# Side-chain changes in a nanobody against a MazG-like protein

The target is a bacterial NTP pyrophosphohydrolase MazG-like domain-containing protein: MGTGERSDMEDATGAGDRDSYATMLAAVQRFHDKHRFRETGGEELTYRIALMAEELGEISSCVTKGKDLEHLAEECADLFILLLGTAISARFDLRDAFWAKMERLMRREARMINGRIRVSEFRDT

The starting nanobody is: QLQLVESGGGLVQAGGSMRLSCAASRNTRTFTVGWHRQAPGKQRELVAKILGSRTYYADSVKGRFTISRDNTKNTVYLQMNSLKVEDTAVYYCAAFRPLKLQTYWGQGTQVTVSS

Predicted starting complex, target first:
């Protein structure tokens, strides 16, 4: 038997709180601290790029070898954790970069011009 | 799967030198690779580890032991100099990926330092 109102605490920390970017980033920070990545070289950018490339290969293997969706989801989660850890390690704000990019993407339109699709400085007329 | 095979252990006189080798079945660039040792009746302890160009050493071996990696041979080395009787132990190679919750261990190699 746990102490106090364990089920209430679990509900209060449920999907909404766990789903925030800030909460996920904090969880990854705790993972980095547990393993002392900063002190032992686990936060070096070249190393982390190699980790992400390897992880993309594991994701690809899930598809090419017909592994079930549970395995694919786990490998994708691993890549997501690596991306958050890279933002921590290199000290950039991935959330801000994401929204800045999405704003630019949503302002652009694809247009058919002479039977071809063009994207960039084209404007609606 | 990753397989690790240690070699280079044996008997050496105090003050002597010895090099241990850990041959891996594939490239370990994305692993933290390290050497641990276990003396009779004691807990296994980390001796040294390497990740990329970064190395770490236990205080008891700092300045005497050097870990290095040769990626062309998939091999990690532990150069042990100025050996002491207290260095007597079974030495294990380990490769670790914390995100995968995986540690691979070799079978170990005995190092005995005689006075």
């Amino acid at each position: 038997m746990g102490t106090g109102e364990r089920s209430d605490m679990e509900d209060a920390t449920g999907a909404g709180d766990r789903d925030s970017y800030a909460t996920m980033l904090a969880a990854v920070q705790r993972f980095h601290d547990k393993h002392r990545f900063r002190e032992t070289g686990g936060e070096e950018l070249t190393y982390r790029i190699a980790l992400m490339a390897e992880e993309l290969g594991e994701i690809s293997s899930c598809v090419t070898k017909g592994k079930d969706l549970e395995h694919l989801a786990e490998e994708c989660a691993d890549l997501f954790i690596l991306l958050l850890g890279t933002a921590i390690s290199a000290r950039f704000d991935l959330r801000d970069a994401f929204w800045a990019k999405m704003e630019r993407l949503m302002r652009r339109e694809a247009r058919m011009i002479n039977g071809r699709i063009r994207v960039s400085e084209f404007r609606d007329t | 799967q990753l397989q690790l095979v240690e070699s280079g252990g044996g008997l050496v006189q105090a003050g002597g030198s010895m090099r241990l080798s850990c041959a891996a079945s594939r490239n370990t660039r994305t692993f933290t690779v390290g050497w641990h040792r276990q003396a009779p009746g004691k807990q296994r302890e980390l001796v040294a580890k390497i990740l990329g160009s970064r190395t770490y050493y236990a205080d008891s071996v700092k300045g005497r032991f050097t870990i290095s990696r040769d990626n062309t041979k998939n091999t990690v080395y532990l150069q042990m100099n100025s050996l002491k009787v207290e260095d007597t132990a079974v030495y294990y190679c380990a490769a670790f990926r914390p995100l995968k919750l995986q540690t691979y261990w070799g079978q170990g190699t005995q190092v005995t330092v005689s006075s």

Residues are numbered sequentially along each chain, with no antibody scheme. All structures and binding outcomes here are computed predictions, not measurements.

The site is mostly helical. The binder's CDR1 loop lies against target Tyr47, Ala50, Leu51 and Glu54, while CDR2 covers the loop containing target Gly41, Gly42 and Glu44. CDR3 meets both a largely nonpolar patch (target Phe31, His35, Phe37, Ile81 and Leu82) and an acidic cluster (target Glu54, Glu55, Glu58, Glu75 and Asp78). Each mutant is made from, and compared with, the best design so far, called the baseline.

## 1. Threonine 30 to tyrosine

This CDR1 change is predicted to impair binding and is dropped. Binder Thr30 rests against target Ala50, Leu51 and Glu54, with a hydrogen bond to Glu54 and a backbone hydrogen bond to Tyr47. The mutant cannot be placed reliably, so its contacts are unknown, but the ring may be too bulky to lie against this helix.

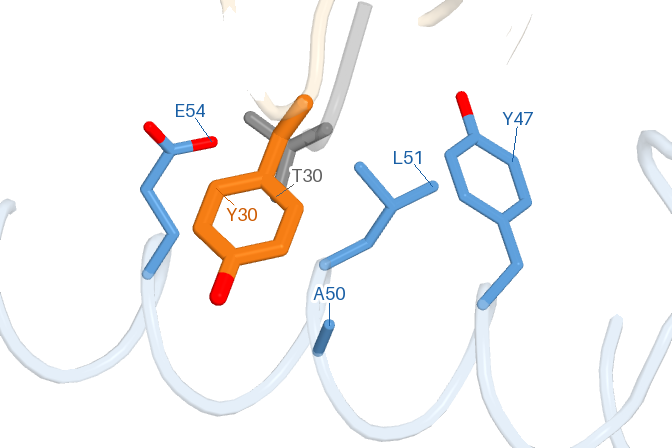
Threonine 30 to tyrosine, with the old side chain gray, the new one orange, and target Tyr47, Ala50, Leu51 and Glu54 blue. The close-ups each come from a single predicted structure, whose polar contacts are dashed; a bond that most other predictions lack is treated as absent in the text.

## 2. Threonine 30 to leucine, arginine 54 to asparagine

Predicted affinity is about unchanged, and the baseline stays. Binder Leu30 keeps the backbone bond to target Tyr47 and touches Glu54 without hydrogen bonding to it. In CDR2, Asn54 replaces arginine's salt bridge to target Glu44 with a hydrogen bond. Both changes appear tolerable, although opposing effects could be cancelling.

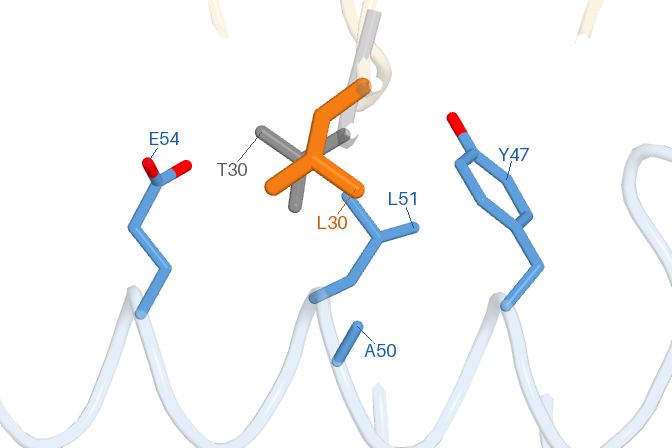
Threonine 30 to leucine, beside target Tyr47, Ala50, Leu51 and Glu54.

## 3. Glycine 52 to serine

The result is a predicted gain, and Ser52 enters the baseline. Glycine at this CDR2 position has no stable contact, whereas serine hydrogen bonds to target Glu44 and leans on Tyr47. A small hydroxyl donor suits a nearby carboxylate, which probably outweighs the lost contact between binder Lys49 and target Thr40.

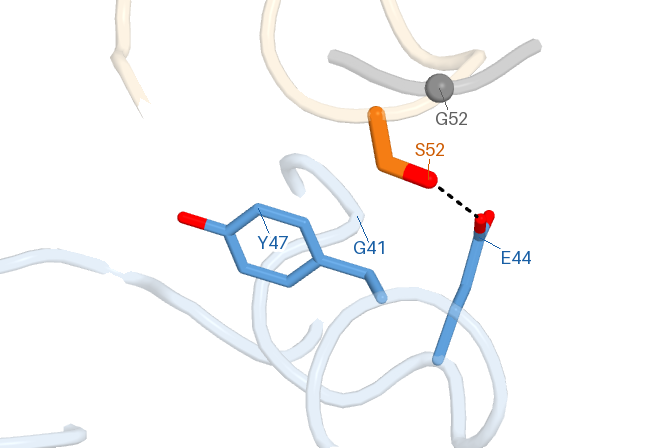
Glycine 52 to serine, with target Gly41, Glu44 and Tyr47.

## 4. Threonine 30 to leucine, leucine 51 to asparagine

Together these bring a large predicted loss, and neither is kept. In the baseline, binder Thr30 sits on the target helix, and binder Leu51, in CDR2, covers target Thr40, Gly41, Gly42 and Tyr47. No dependable complex emerges for the mutant, and this pair alone cannot show which change is responsible.

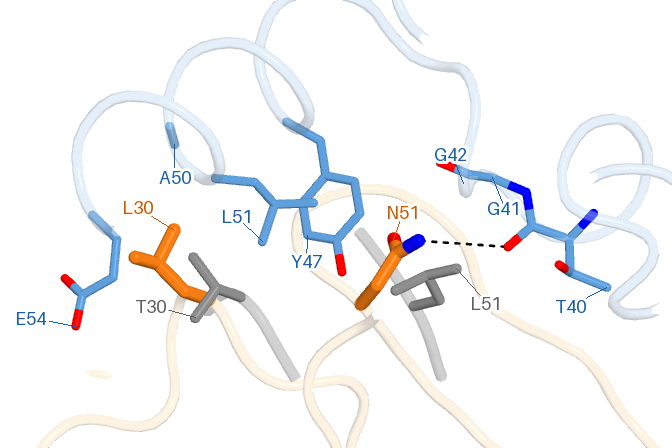
Threonine 30 to leucine and leucine 51 to asparagine, with target Thr40, Gly41, Gly42, Tyr47, Ala50, Leu51 and Glu54.

## 5. Leucine 51 to asparagine

Alone, this change has a negative predicted effect, so leucine stays. The mutant's placement is uncertain, but a polar amide is plausibly a poor cover for the target's loop glycines and Tyr47 ring. The loss is smaller than in mutant 4, suggesting that binder Leu30 adds a cost in that combination.

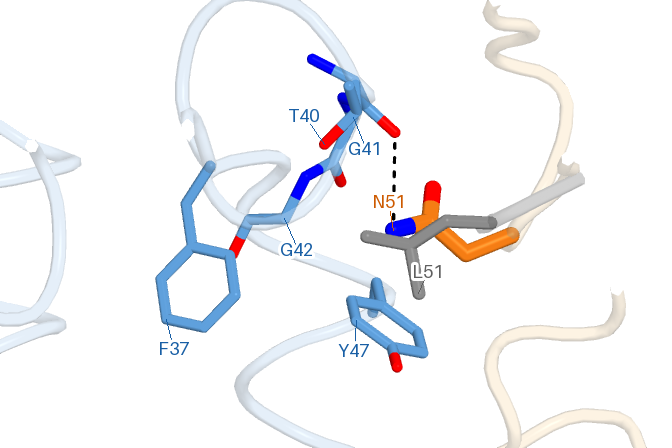
Leucine 51 to asparagine, near target Phe37, Thr40, Gly41, Gly42 and Tyr47.

## 6. Lysine 100 to glutamine

Predicted affinity decreases sharply, and the change is discarded. Lys100, in CDR3, forms salt bridges with target Glu55, Glu58, Glu75 and Asp78. The mutant yields no trustworthy binding geometry. Glutamine can donate hydrogen bonds but has no charge to offset the clustered carboxylates, a likely reason for the loss.

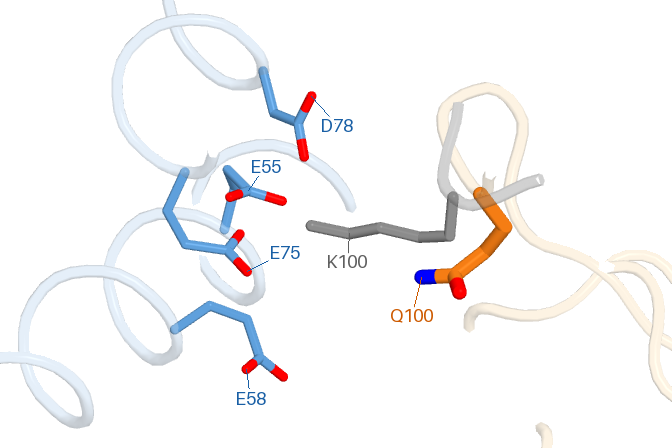
Lysine 100 to glutamine, with target Glu55, Glu58, Glu75 and Asp78.

## 7. Arginine 29 to valine, arginine 97 to tyrosine

The pair is predicted to impair binding, so both arginines remain. Arg29 in CDR1 only grazes target Tyr47, while Arg97 in CDR3 forms salt bridges with target Glu54 and Glu58. Removing positive charge beside an acidic surface could explain the result, but the changes are not separated and the mutant's contacts are unresolved.

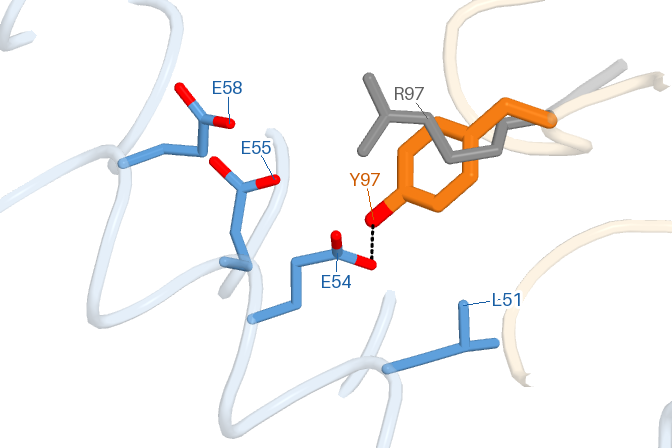
Arginine 97 to tyrosine, near target Leu51, Glu54, Glu55 and Glu58.

## 8. Threonine 30 to asparagine

This mutant shows a predicted loss and is set aside. Binder Asn30 preserves the hydrogen bonds to target Tyr47 and Glu54 but no longer touches Ala50. Other losses include the bond from binder Ser52 to target Glu44 and the salt bridge from binder Arg26 to target Glu54. Hydrogen bonding at position 30 is apparently not enough, and threonine's shape may matter.

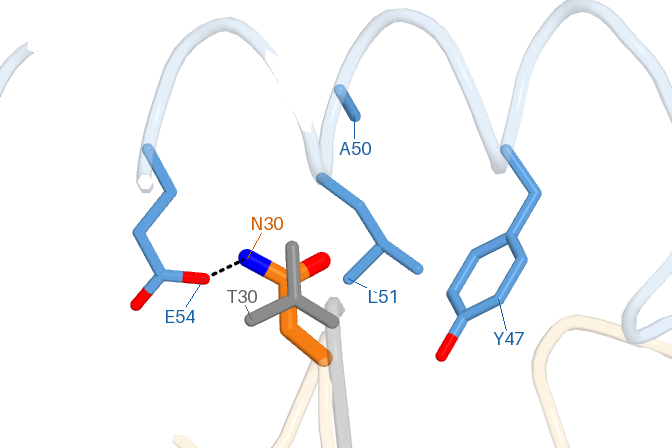
Threonine 30 to asparagine, with target Tyr47, Ala50, Leu51 and Glu54.

## 9. Threonine 30 to valine

The predicted effect is roughly neutral, and threonine stays. Valine has nearly the same branched shape and retains the packing against target Ala50, Leu51 and Glu54, without the side-chain hydrogen bond. Read alongside asparagine and tyrosine, this suggests that compact fit matters more than the hydroxyl, though some CDR2 and CDR3 contacts also shift.

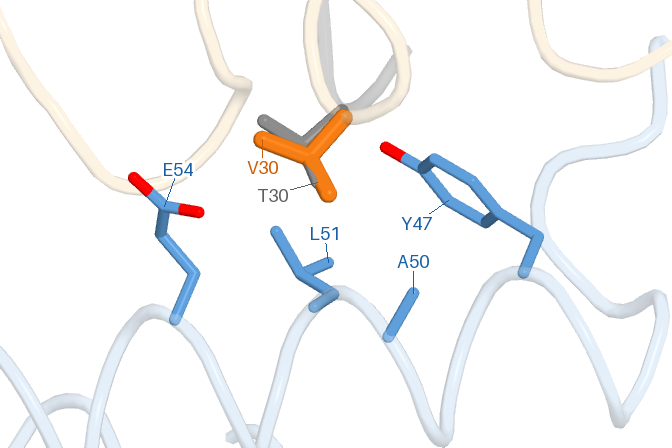
Threonine 30 to valine, beside target Tyr47, Ala50, Leu51 and Glu54.

## 10. Arginine 54 to lysine, proline 98 to isoleucine

Predicted binding holds about level, and neither change is adopted. Binder Lys54 still touches target Thr40 and Gly41 but lacks arginine's salt bridge to Glu44 and its bonds to the Arg38 and Glu39 backbone. In CDR3, Pro98 lies against target Phe31, His35 and Phe37, whereas Ile98 meets target Phe37 and Leu51. As in mutant 2, arginine's polar contacts look dispensable, unless the accompanying change compensates.

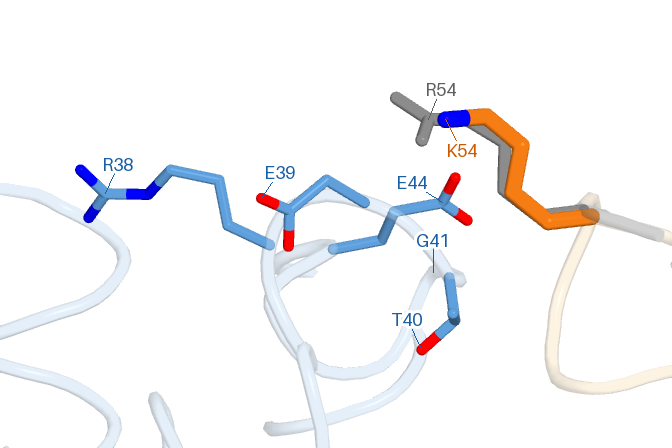
Arginine 54 to lysine, with target Arg38, Glu39, Thr40, Gly41 and Glu44.

## 11. Lysine 100 to histidine

A large predicted loss follows, and lysine is retained. The mutant has no reliable modelled position on the target. Histidine is shorter than lysine and mostly uncharged at neutral pH, so, like glutamine, it probably cannot replace the salt bridges within the acidic cluster.

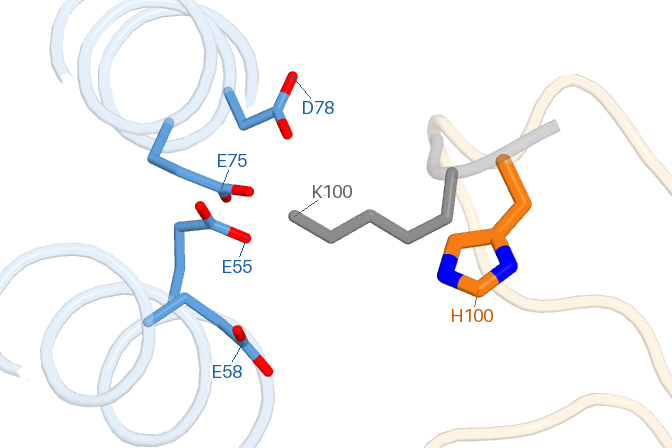
Lysine 100 to histidine, near target Glu55, Glu58, Glu75 and Asp78.

## 12. Serine 53 to threonine

Predicted affinity is essentially the same, leaving the baseline as it is. Either residue at this CDR2 position only brushes target Glu44, so the added methyl group seems to find nothing to grip or obstruct.

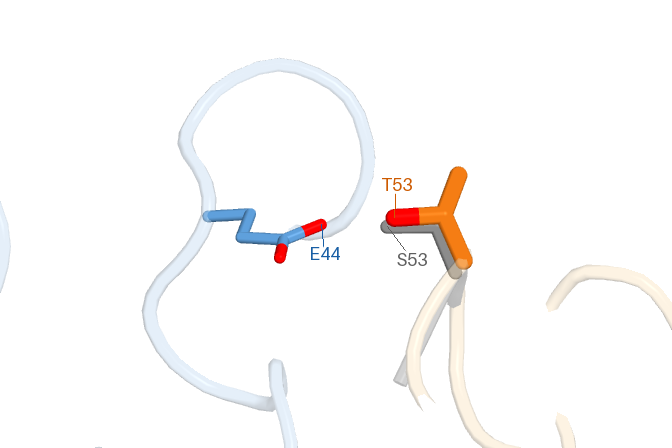
Serine 53 to threonine, beside target Glu44.

## 13. Arginine 97 to lysine

There is no clear predicted gain or loss, and arginine stays. Binder Lys97 keeps the salt bridge to target Glu54 but not the one to Glu58, and binder Arg26 loses its own pairing with Glu54. A positive charge here may matter more than the exact network it forms.

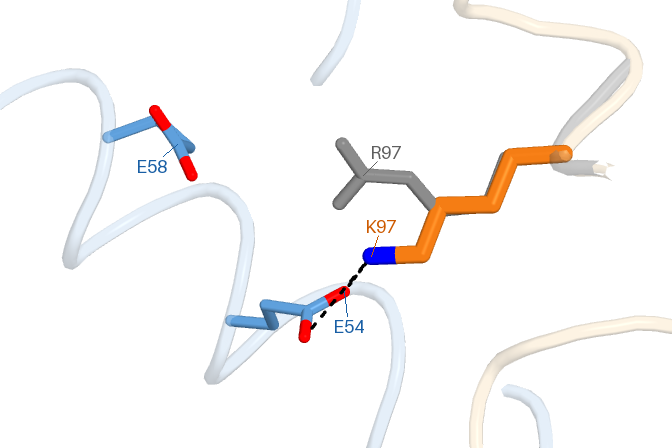
Arginine 97 to lysine, with target Glu54 and Glu58.

## 14. Proline 98 to phenylalanine

This change is predicted to improve binding, and Phe98 joins the baseline. It contacts target His35 and Phe37, as proline does, but not Phe31, and binder Thr30 loses its backbone bond to target Tyr47. The contacts alone therefore do not explain the gain. One possibility is that an aromatic ring fits the target's rings better than proline can.

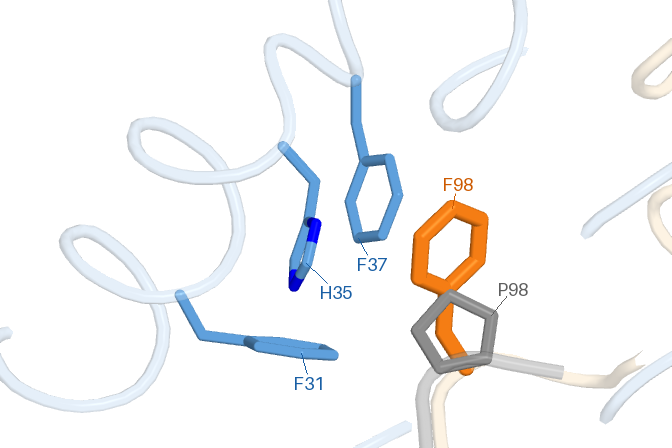
Proline 98 to phenylalanine, near target Phe31, His35 and Phe37.

## 15. Threonine 32 to glutamate, leucine 101 to alanine

The predicted effect is positive, and both changes are carried forward. Neither position 32 in CDR1 nor 101 in CDR3 has a lasting target contact, before or after. Binder Ser52 gains packing against target Glu44, which hardly explains the outcome. An indirect effect on loop shape is possible, and neither change can be credited alone.

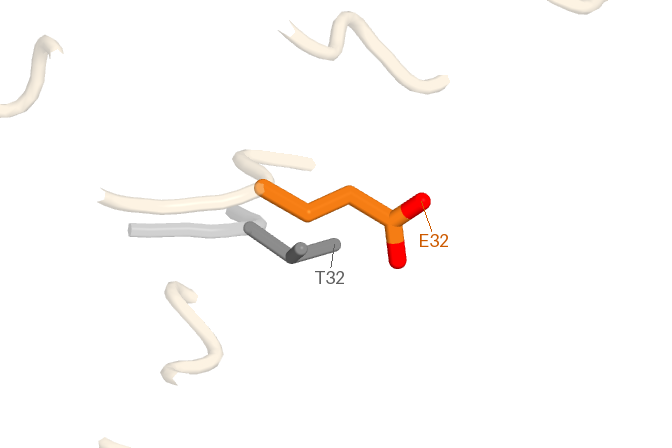
Threonine 32 to glutamate, with no target residue close enough to draw.

## 16. Phenylalanine 98 to methionine, leucine 99 to arginine

Predicted affinity decreases greatly, so the baseline stands. Binder Met98 still touches target His35 and Phe37. Leu99, in CDR3, nestles against target Phe31, Asp78 and Leu82; Arg99 keeps only Leu82 of these and forms salt bridges with Glu54 and Glu55. The new charge pairs apparently cannot make up for poorer nonpolar or aromatic packing, though each change's share is unknown.

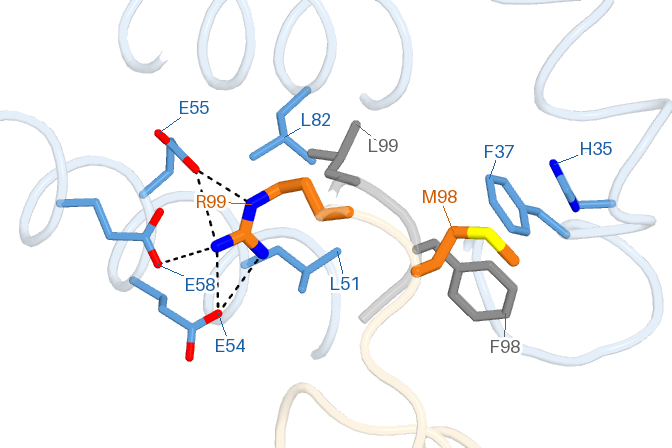
Phenylalanine 98 to methionine and leucine 99 to arginine, with target His35, Phe37, Leu51, Glu54, Glu55, Glu58 and Leu82.

## 17. Phenylalanine 98 to valine

Valine gives a predicted loss and is not kept. It touches target Phe31 as well as His35 and Phe37, the same partners proline had. Reaching more residues need not mean fitting them better, and a small branched side chain may lack the broad face that phenylalanine offers.

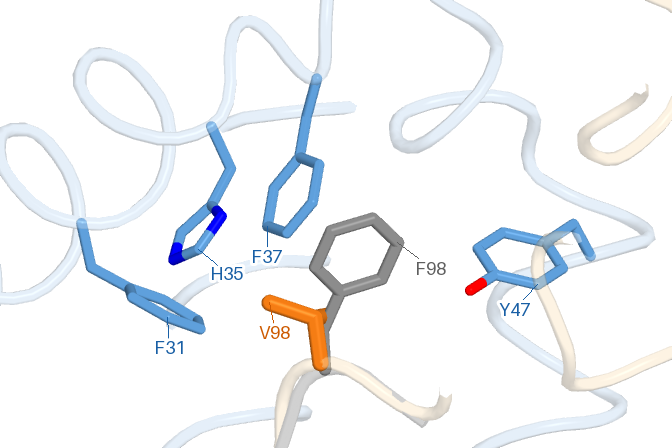
Phenylalanine 98 to valine, near target Phe31, His35, Phe37 and Tyr47.

## 18. Phenylalanine 98 to leucine

The predicted effect is strongly negative, and phenylalanine remains. Binder Leu98 keeps target Phe37 but exchanges His35 for target Leu51. Binder Arg29 also parts from target Ala50, and binder Leu51 from target Thr40. Hydrophobicity alone seems insufficient here, although these contacts do not settle why leucine costs more than valine.

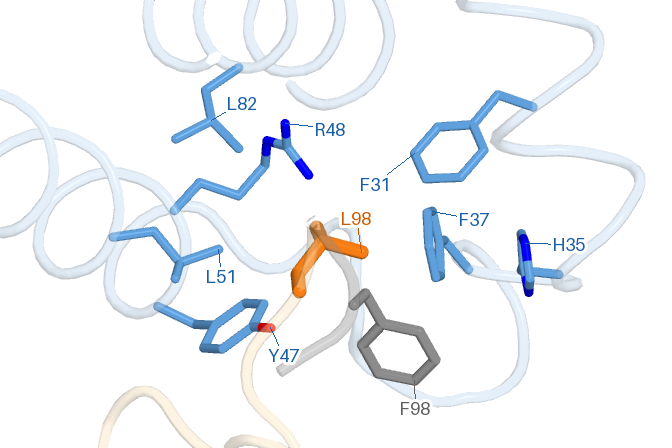
Phenylalanine 98 to leucine, with target Phe31, His35, Phe37, Tyr47, Arg48, Leu51 and Leu82.

## The final design

The best design overall is mutant 15: QLQLVESGGGLVQAGGSMRLSCAASRNTRTFEVGWHRQAPGKQRELVAKILSSRTYYADSVKGRFTISRDNTKNTVYLQMNSLKVEDTAVYYCAAFRFLKAQTYWGQGTQVTVSS

It carries glycine 52 to serine, proline 98 to phenylalanine, threonine 32 to glutamate and leucine 101 to alanine. Its predicted binding is far better than that of the start, and its interface is modelled with confidence.

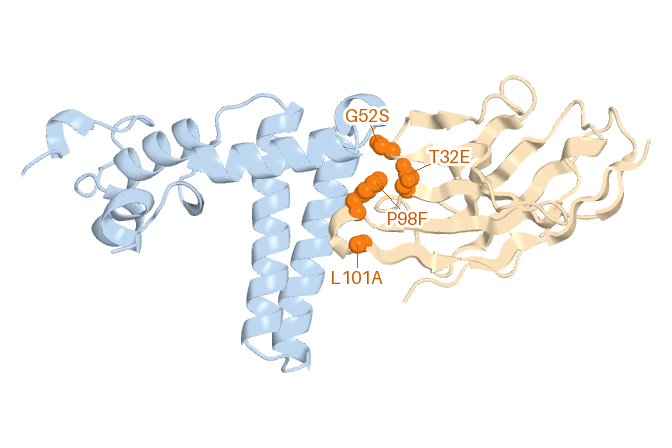
The final complex, with the target pale blue, the binder pale orange and side chains that differ from the start as orange spheres.

## What this target wants from a binder

In CDR3, the predictions favor positive charge facing the acidic cluster and well-fitted nonpolar groups beside it. That means lysine at binder position 100, arginine or lysine at 97, and phenylalanine at 98 against target His35 and Phe37. Leucine at 99 also appears favored, though its only replacement comes in a pair.

In CDR2, they favor leucine at 51 over the target's glycine loop and serine at 52 beside target Glu44, while binder positions 53 and 54 look more forgiving. In CDR1, position 30 suits compact, branched threonine or valine. Binder Glu32 and Ala101 are favored together, for unclear reasons.

The predictions argue most strongly against removing the charge at binder position 100, placing leucine at 98, or combining methionine at 98 with arginine at 99. They also disfavor valine in place of Phe98, tyrosine or asparagine at 30, valine at 29 with tyrosine at 97, and asparagine at 51, especially alongside leucine at 30.